The target was an RRM domain-containing protein from Burkholderiaceae, and the sequence used may be just one domain of it. The binding site lay along a helix and the neighboring strand and loops, and the binder was a helical minibinder of 86 residues. None of these binders was made or assayed, so every structure and outcome here is a computed prediction.

Target sequence: MKVLVRGLRPGVDAATLRKALKPYAEVRAVELVREGDPNRPWAWVDIAAGALAVWKLVHRLDGRYIAGCHLRWYVPAYRGRTTAPAAA

Starting binder: SRAEARRILERLLEKMREVLRRQSRGLSPEEIEDIYHQISDALYEVLEEEEDGGISEEDLAEVAAAIYRQINPPGDPDEFYRRLMQ

On the target, the helix supplied A51, L52, W55, K56 and H59, the strand supplied R72, W73 and Y74, and G50, D62 and V75 lay in loops. The starting binder met this surface with its second and third helices and the loop between them. Each variant was built on the template, meaning the best design up to that point, and compared with it.

## Variant 1: D59->F

Variant D59->F was annotated as strongly affinity-lowering in the prediction. In the template, D59 on the binder's third helix rested against the target's L52 and formed a salt bridge with the target's K56. Phenylalanine could in principle suit a leucine neighbor, but it is much bulkier and has no charge to offer a lysine. The variant could not be placed reliably on the target, so lost charge pairing and crowding were both only possible explanations. The template was kept.

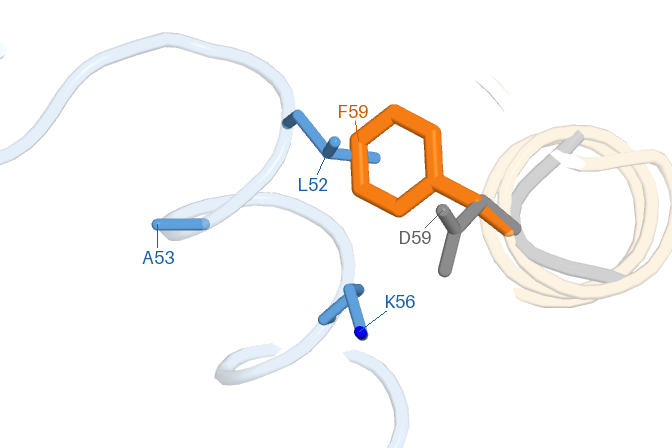
D59->F laid onto the template's pose near target L52, A53 and K56, with the old side chain in gray, the new one in orange and the target's residues in blue. In every panel, a dashed line is a polar contact in that particular model; some don't hold up in repeat predictions, and the text doesn't count them.

## Variant 2: D59->W

My guess from the modelling was that D59->W greatly weakened binding. Tryptophan put an even larger neutral ring where the binder's aspartate had met target L52 and K56, and again no trustworthy complex emerged. The two aromatic substitutions together suggested that extra hydrophobic surface could not stand in for a small acid here. The mutation was dropped.

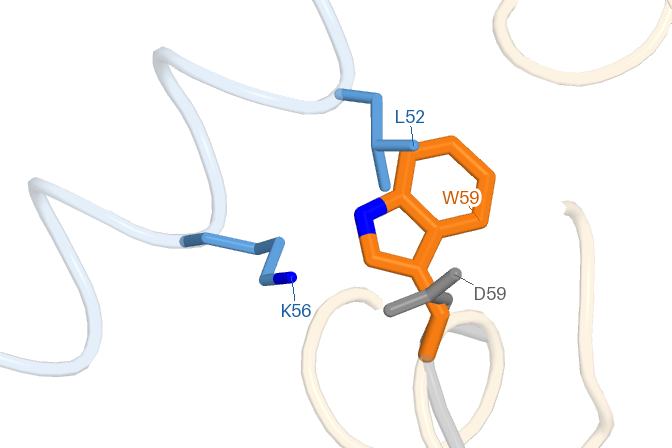
D59->W laid onto the template's pose, with target L52 and K56.

## Variant 3: E50->P + V63->P

The binder was modified through E50->P + V63->P, and its predicted affinity held about steady. Loop residue E50 had leaned on the target's L52, whereas P50 made no lasting contact. In the third helix, P63 kept the valine's contact with target W55 and also reached target K56. Elsewhere, binder E62 and R69 formed salt bridges with target K56 and D62 respectively, and binder Y81 met target H59, while binder Q70 left target W55.

Proline usually strains a helix, but its compact nonpolar ring is close to valine in size, which may have helped it cover the tryptophan. Gains and losses may also have cancelled. Neither mutation was carried forward.

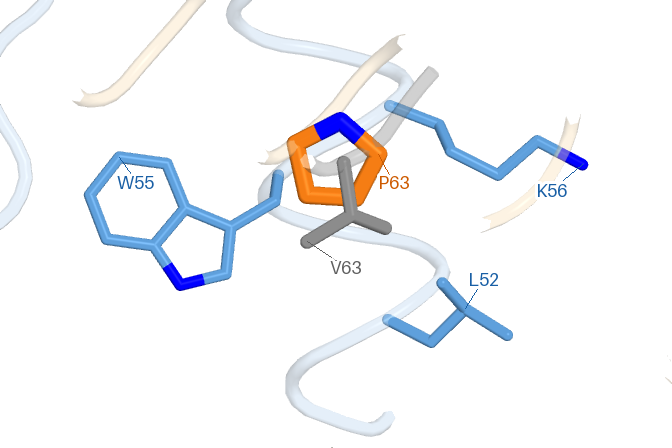
V63->P with target L52, W55 and K56.

## Variant 4: D41->Y + D59->A

D41->Y + D59->A in the binder was expected to lower affinity for the target sharply. D41, on the second helix, had only grazed the target's Y78, while D59 had held the salt bridge to target K56. The variant had no dependable bound position.

Alanine is too small to crowd its neighbors, so the loss of the acid was the simplest reading of all three results at binder position 59. The tyrosine at position 41 could have contributed, however, and its effect was not separated. The template stayed as it was.

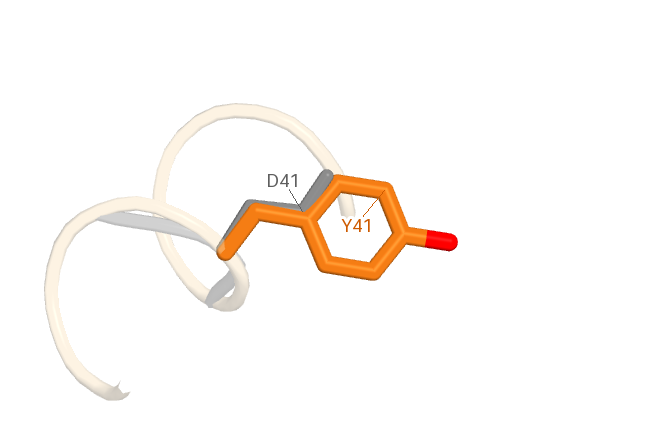
D41->Y laid onto the template's pose, with no target residue close enough to be drawn.

## Variant 5: E49->K + E62->D

Variant E49->K + E62->D was annotated as affinity-lowering in the model. E49, at the end of the binder's second helix, had made a hydrogen bond to the backbone of target A51, which K49 only brushed. On the third helix, E62 had lain against target K56 and H59, and the shorter aspartate reached only H59. Binder Q70 also lost touch with target W55. Both mutated positions gave something up, so this variant alone could not show which mattered more. Both mutations were discarded.

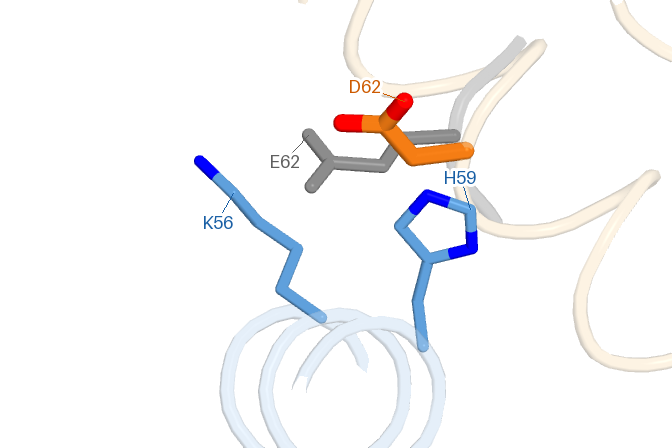
E62->D with target K56 and H59.

## Variant 6: E45->D

Going by the prediction, my guess was that E45->D left binding essentially unchanged. This position on the binder's second helix lay at the rim of the interface, and glutamate and aspartate alike only skimmed the target's Y78. Shortening the side chain while keeping its charge apparently disturbed little. The template was retained.

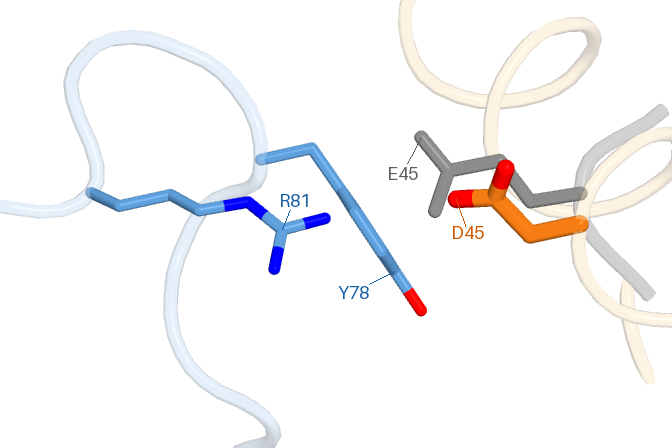
E45->D with target Y78 and R81.

## Variant 7: I67->A

With I67->A, the binder's computed affinity for the target rose. I67 on the third helix had sat against the target's W55, and the alanine still did so. Around it, binder A42 came into contact with target W55 and binder E49 with target G50, while binder Q70 gave up target W55 and settled against target V75.

A plausible inference was that the branched isoleucine had held the two proteins slightly apart, and that a methyl group let the tryptophan nestle between the binder's second and third helices. A smaller side chain can improve a hydrophobic contact when it lets its neighbors close in. This variant became the template.

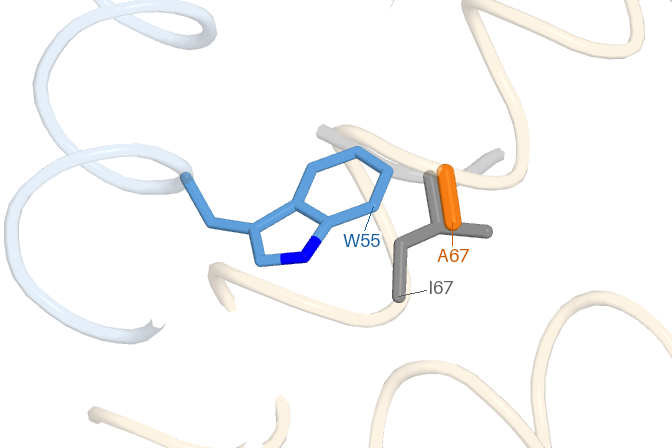
I67->A with target W55.

## Variant 8: E49->K

E49->K, now on its own, was expected to lower the binder's affinity. In the new template, E49 lay against target G50 and A51 and hydrogen-bonded to the A51 backbone. The lysine held no consistent contact, and the binder moved on the target. New contacts from binder R69 to target D62 and from binder Y81 to target H59 did not make up for it.

A carboxylate can accept a hydrogen bond from an exposed backbone NH near the start of a helix, which lysine cannot do. That probably explained the loss, and it suggested that E49->K had contributed to the result of variant 5. The glutamate was kept.

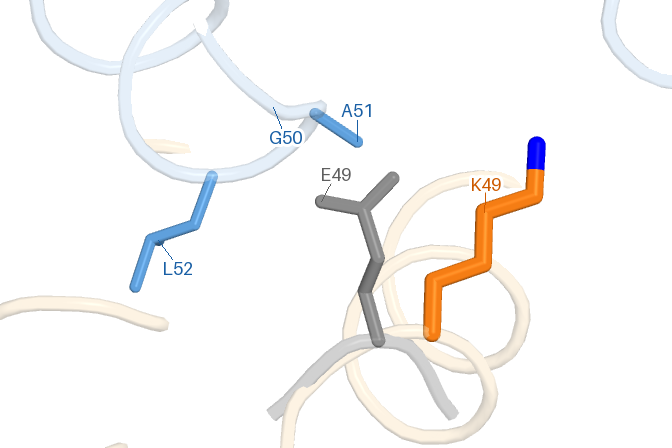
E49->K with target G50, A51 and L52.

## Variant 9: E49->I

Variant E49->I was annotated as strongly affinity-lowering by prediction. The isoleucine still touched target A51, but the backbone hydrogen bond and the contact with target G50 were gone. Binder R69 again picked up target D62. Both replacements for E49 lacked a hydrogen-bond acceptor, which pointed to that bond as the position's main contribution. The contacts did not explain why isoleucine fared worse than lysine. The template was unchanged.

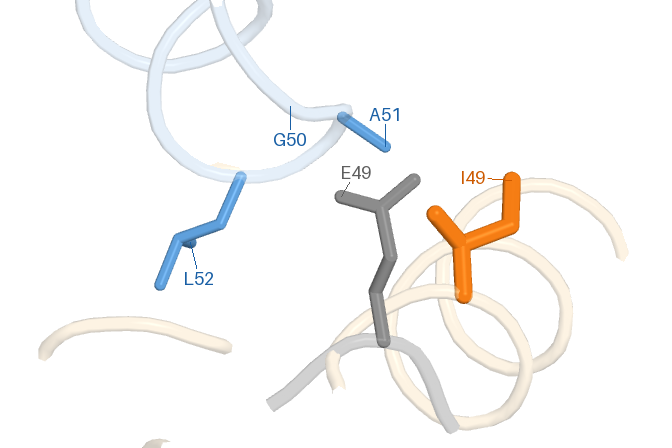
E49->I with target G50, A51 and L52.

## Variant 10: V63->A

My guess, based on the computed complex, was that V63->A weakened binding. Like the valine, the alanine touched target W55. Binder Q70 returned to that tryptophan, and binder E49 lost its contact with target G50, reversing some of the changes that had come with I67->A.

Although positions 63 and 67 were one helical turn apart and faced the same target ring, trimming them had opposite effects. Position 63 seemed to need more nonpolar bulk than a methyl group, consistent with the similarly sized proline being tolerated in variant 3. The valine stayed.

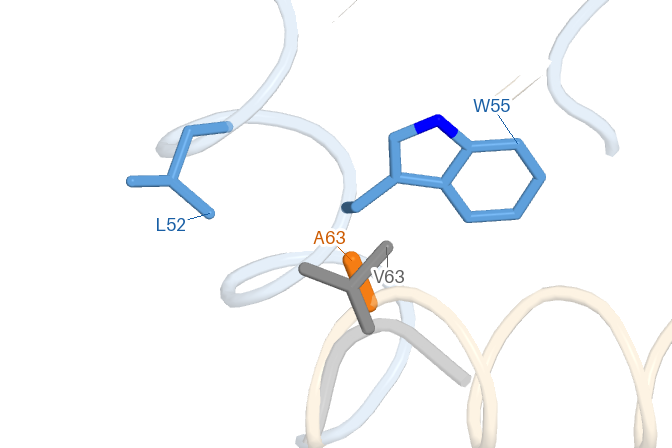
V63->A with target L52 and W55.

## Variant 11: V63->R + Q70->Y

The binder was changed through V63->R + Q70->Y, and its predicted affinity fell steeply. V63 had covered target W55, while Q70, toward the end of the third helix, had lain against target Y74 and V75 and hydrogen-bonded to the V75 backbone. No credible bound arrangement was found for the variant. A long, charged arginine may have fitted poorly in the valine's space, and a rigid tyrosine may have been unable to reproduce the glutamine's bond. Either could have been responsible, and neither was kept.

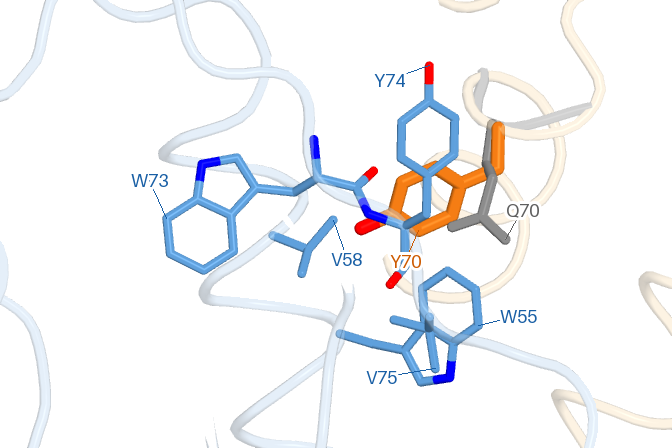
Q70->Y laid onto the template's pose, with target W55, V58, W73, Y74 and V75.

## Variant 12: E62->I + N72->G

E62->I + N72->G in the binder was expected to raise affinity for the target. In the template, E62 touched target K56 and formed a salt bridge with it. The isoleucine gave up that bridge but lay against both target K56 and H59, and binder R69 gained a contact with target D62. Loop position 72 of the binder had no persistent contact as either asparagine or glycine.

Isoleucine may have suited the lysine's hydrocarbon stem and the histidine's ring, with binder D59 still there to pair with the charge. Glycine may instead have helped by easing the turn after the third helix. The mutations were not tested apart, so the gain belonged to the pair, and both entered the template.

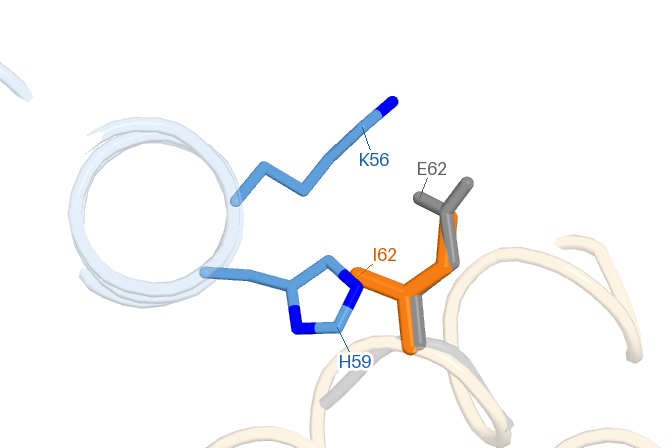
E62->I with target K56 and H59.

## Variant 13: E45->G

Variant E45->G was annotated as affinity-preserving in the prediction. In this template, binder E45 had no regular contact with the target, and neither did the glycine. Removing the side chain altogether supported the view that it contributed little to the interface. The mutation was not adopted.

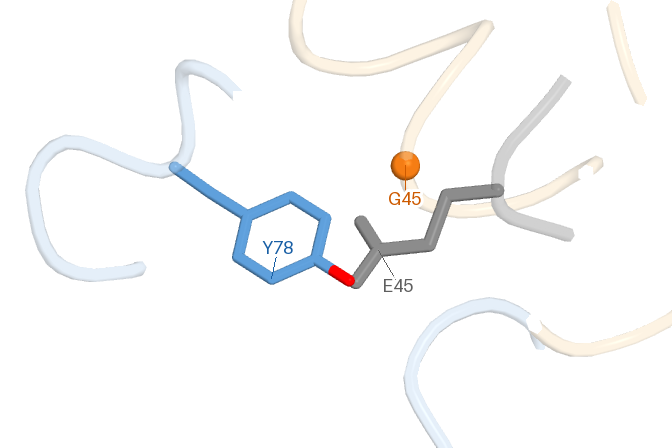
E45->G with target Y78.

## Variant 14: E45->G + R83->L

From the model, my guess was that E45->G + R83->L left binding about the same. Binder G45 now grazed target R79, and position 83 on the binder's fourth helix stayed out of the interface as either arginine or leucine. Binder E50 lost its contact with target L52 at no evident cost. Together with variant 3, this suggested that the E50 contact was dispensable. The template was kept.

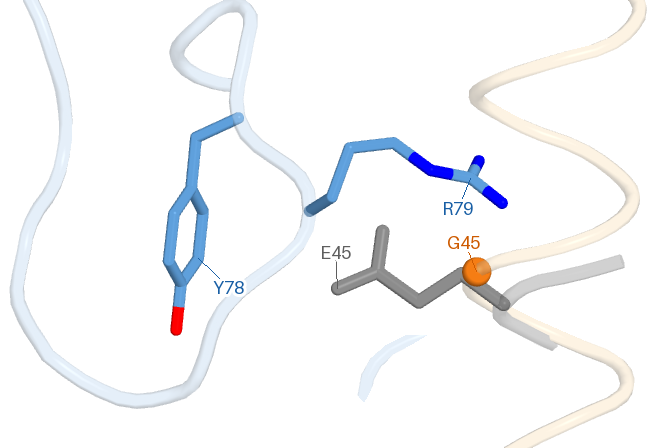
E45->G with target Y78 and R79.

## Variant 15: Y44->D

After Y44->D, the binder's modelled affinity held roughly steady. Position 44 belonged to the second helix, but neither tyrosine nor aspartate engaged the target there. That probably explained why exchanging an aromatic ring for a small acid made so little difference. The change was not carried forward.

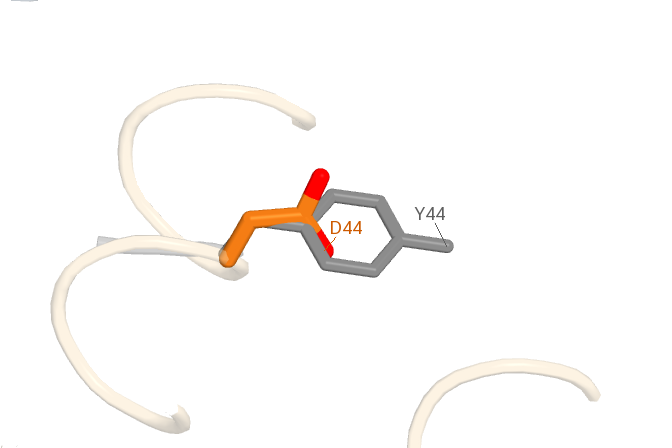
Y44->D, with no target residue near enough to be drawn.

## Variant 16: Q70->M

Q70->M in the binder was expected to lower affinity for the target. Methionine kept the glutamine's contacts with target Y74 and V75 and added target W55, but lost the hydrogen bond to the V75 backbone. Binder D41 also gained a salt bridge with target R81.

Methionine is about as long as glutamine but lacks its amide, so the missing bond was the likely cause. As at binder position 49, nonpolar contact appeared to be a poor substitute for satisfying the target's backbone. The glutamine was retained.

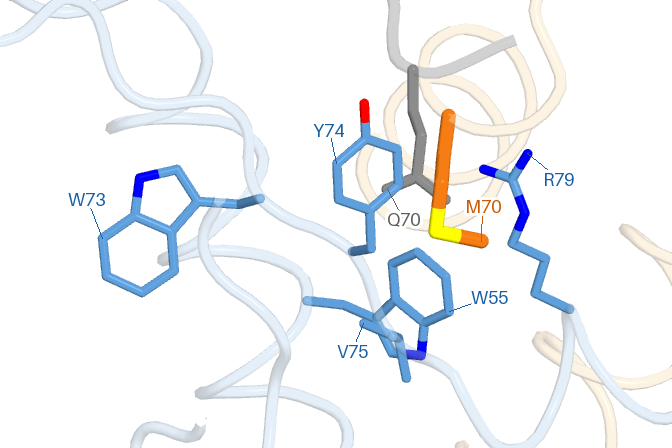
Q70->M with target W55, W73, Y74, V75 and R79.

## Variant 17: I8->R

Variant I8->R was annotated as having little effect on predicted affinity. Position 8 lay on the binder's first helix, away from the site, and neither residue engaged the target. This result said little about how the added charge would affect the binder's own stability. The template stayed the same.

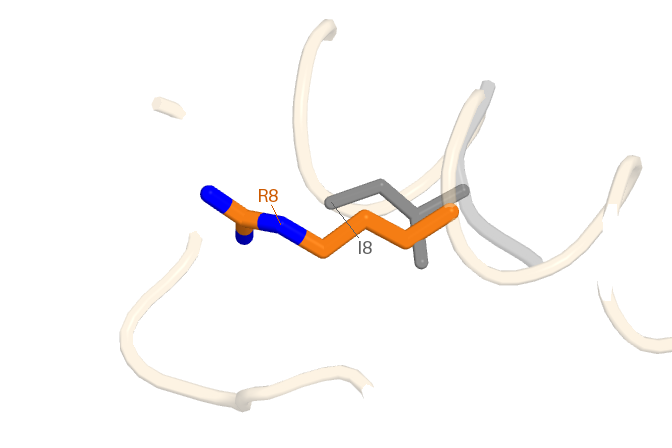
I8->R, with no target residue close enough to be drawn.

## Variant 18: R25->P + Y44->D

My guess from the prediction was that R25->P + Y44->D left binding much as it was. Neither position 25, in a binder loop, nor position 44 held a contact with the target before or after. Loops often accommodate proline, and Y44->D had already been neutral alone. Neither mutation was kept.

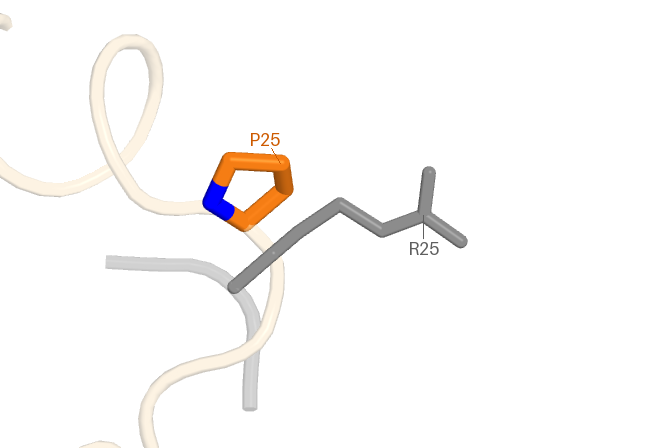
R25->P, with no target residue within drawing range.

## Final design and target preferences

The best design overall was variant 12, which carried E62->I + I67->A + N72->G relative to the start. It was predicted to bind far better than the starting binder, with a confidently modelled interface.

Final binder: SRAEARRILERLLEKMREVLRRQSRGLSPEEIEDIYHQISDALYEVLEEEEDGGISEEDLAIVAAAAYRQIGPPGDPDEFYRRLMQ

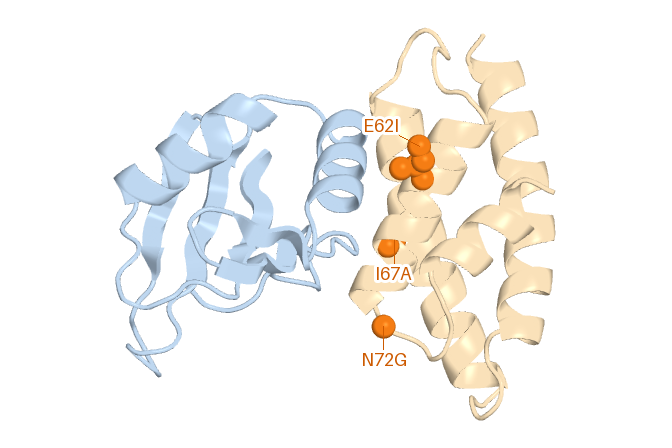
The whole final complex, with the target in pale blue, the binder in pale orange and the side chains that differ from the start as orange spheres.

The predictions favored a close-fitting nonpolar cradle for target W55, formed by binder A42, V63, A66 and A67. Size mattered at both positions tested singly, with alanine preferred to isoleucine at 67 and valine to alanine at 63. Binder V46 covered target A51 and L52, and binder R69 lay against target D62. Isoleucine at binder position 62, against target K56 and H59, was favored together with glycine at 72. Binder positions 8, 25, 44, 45 and 83 tolerated the changes tried without any clear gain.

Around that center, the predictions favored three polar anchors on the binder: glutamate at 49 for the backbone of target A51, aspartate at 59 for target K56, and glutamine at 70 for the backbone of target V75. They argued against lysine or isoleucine at 49, aromatic rings at 59, methionine at 70 and the combination of large side chains tried at 63 and 70. Above all, they disfavored trading any of the three anchors for hydrophobic contact.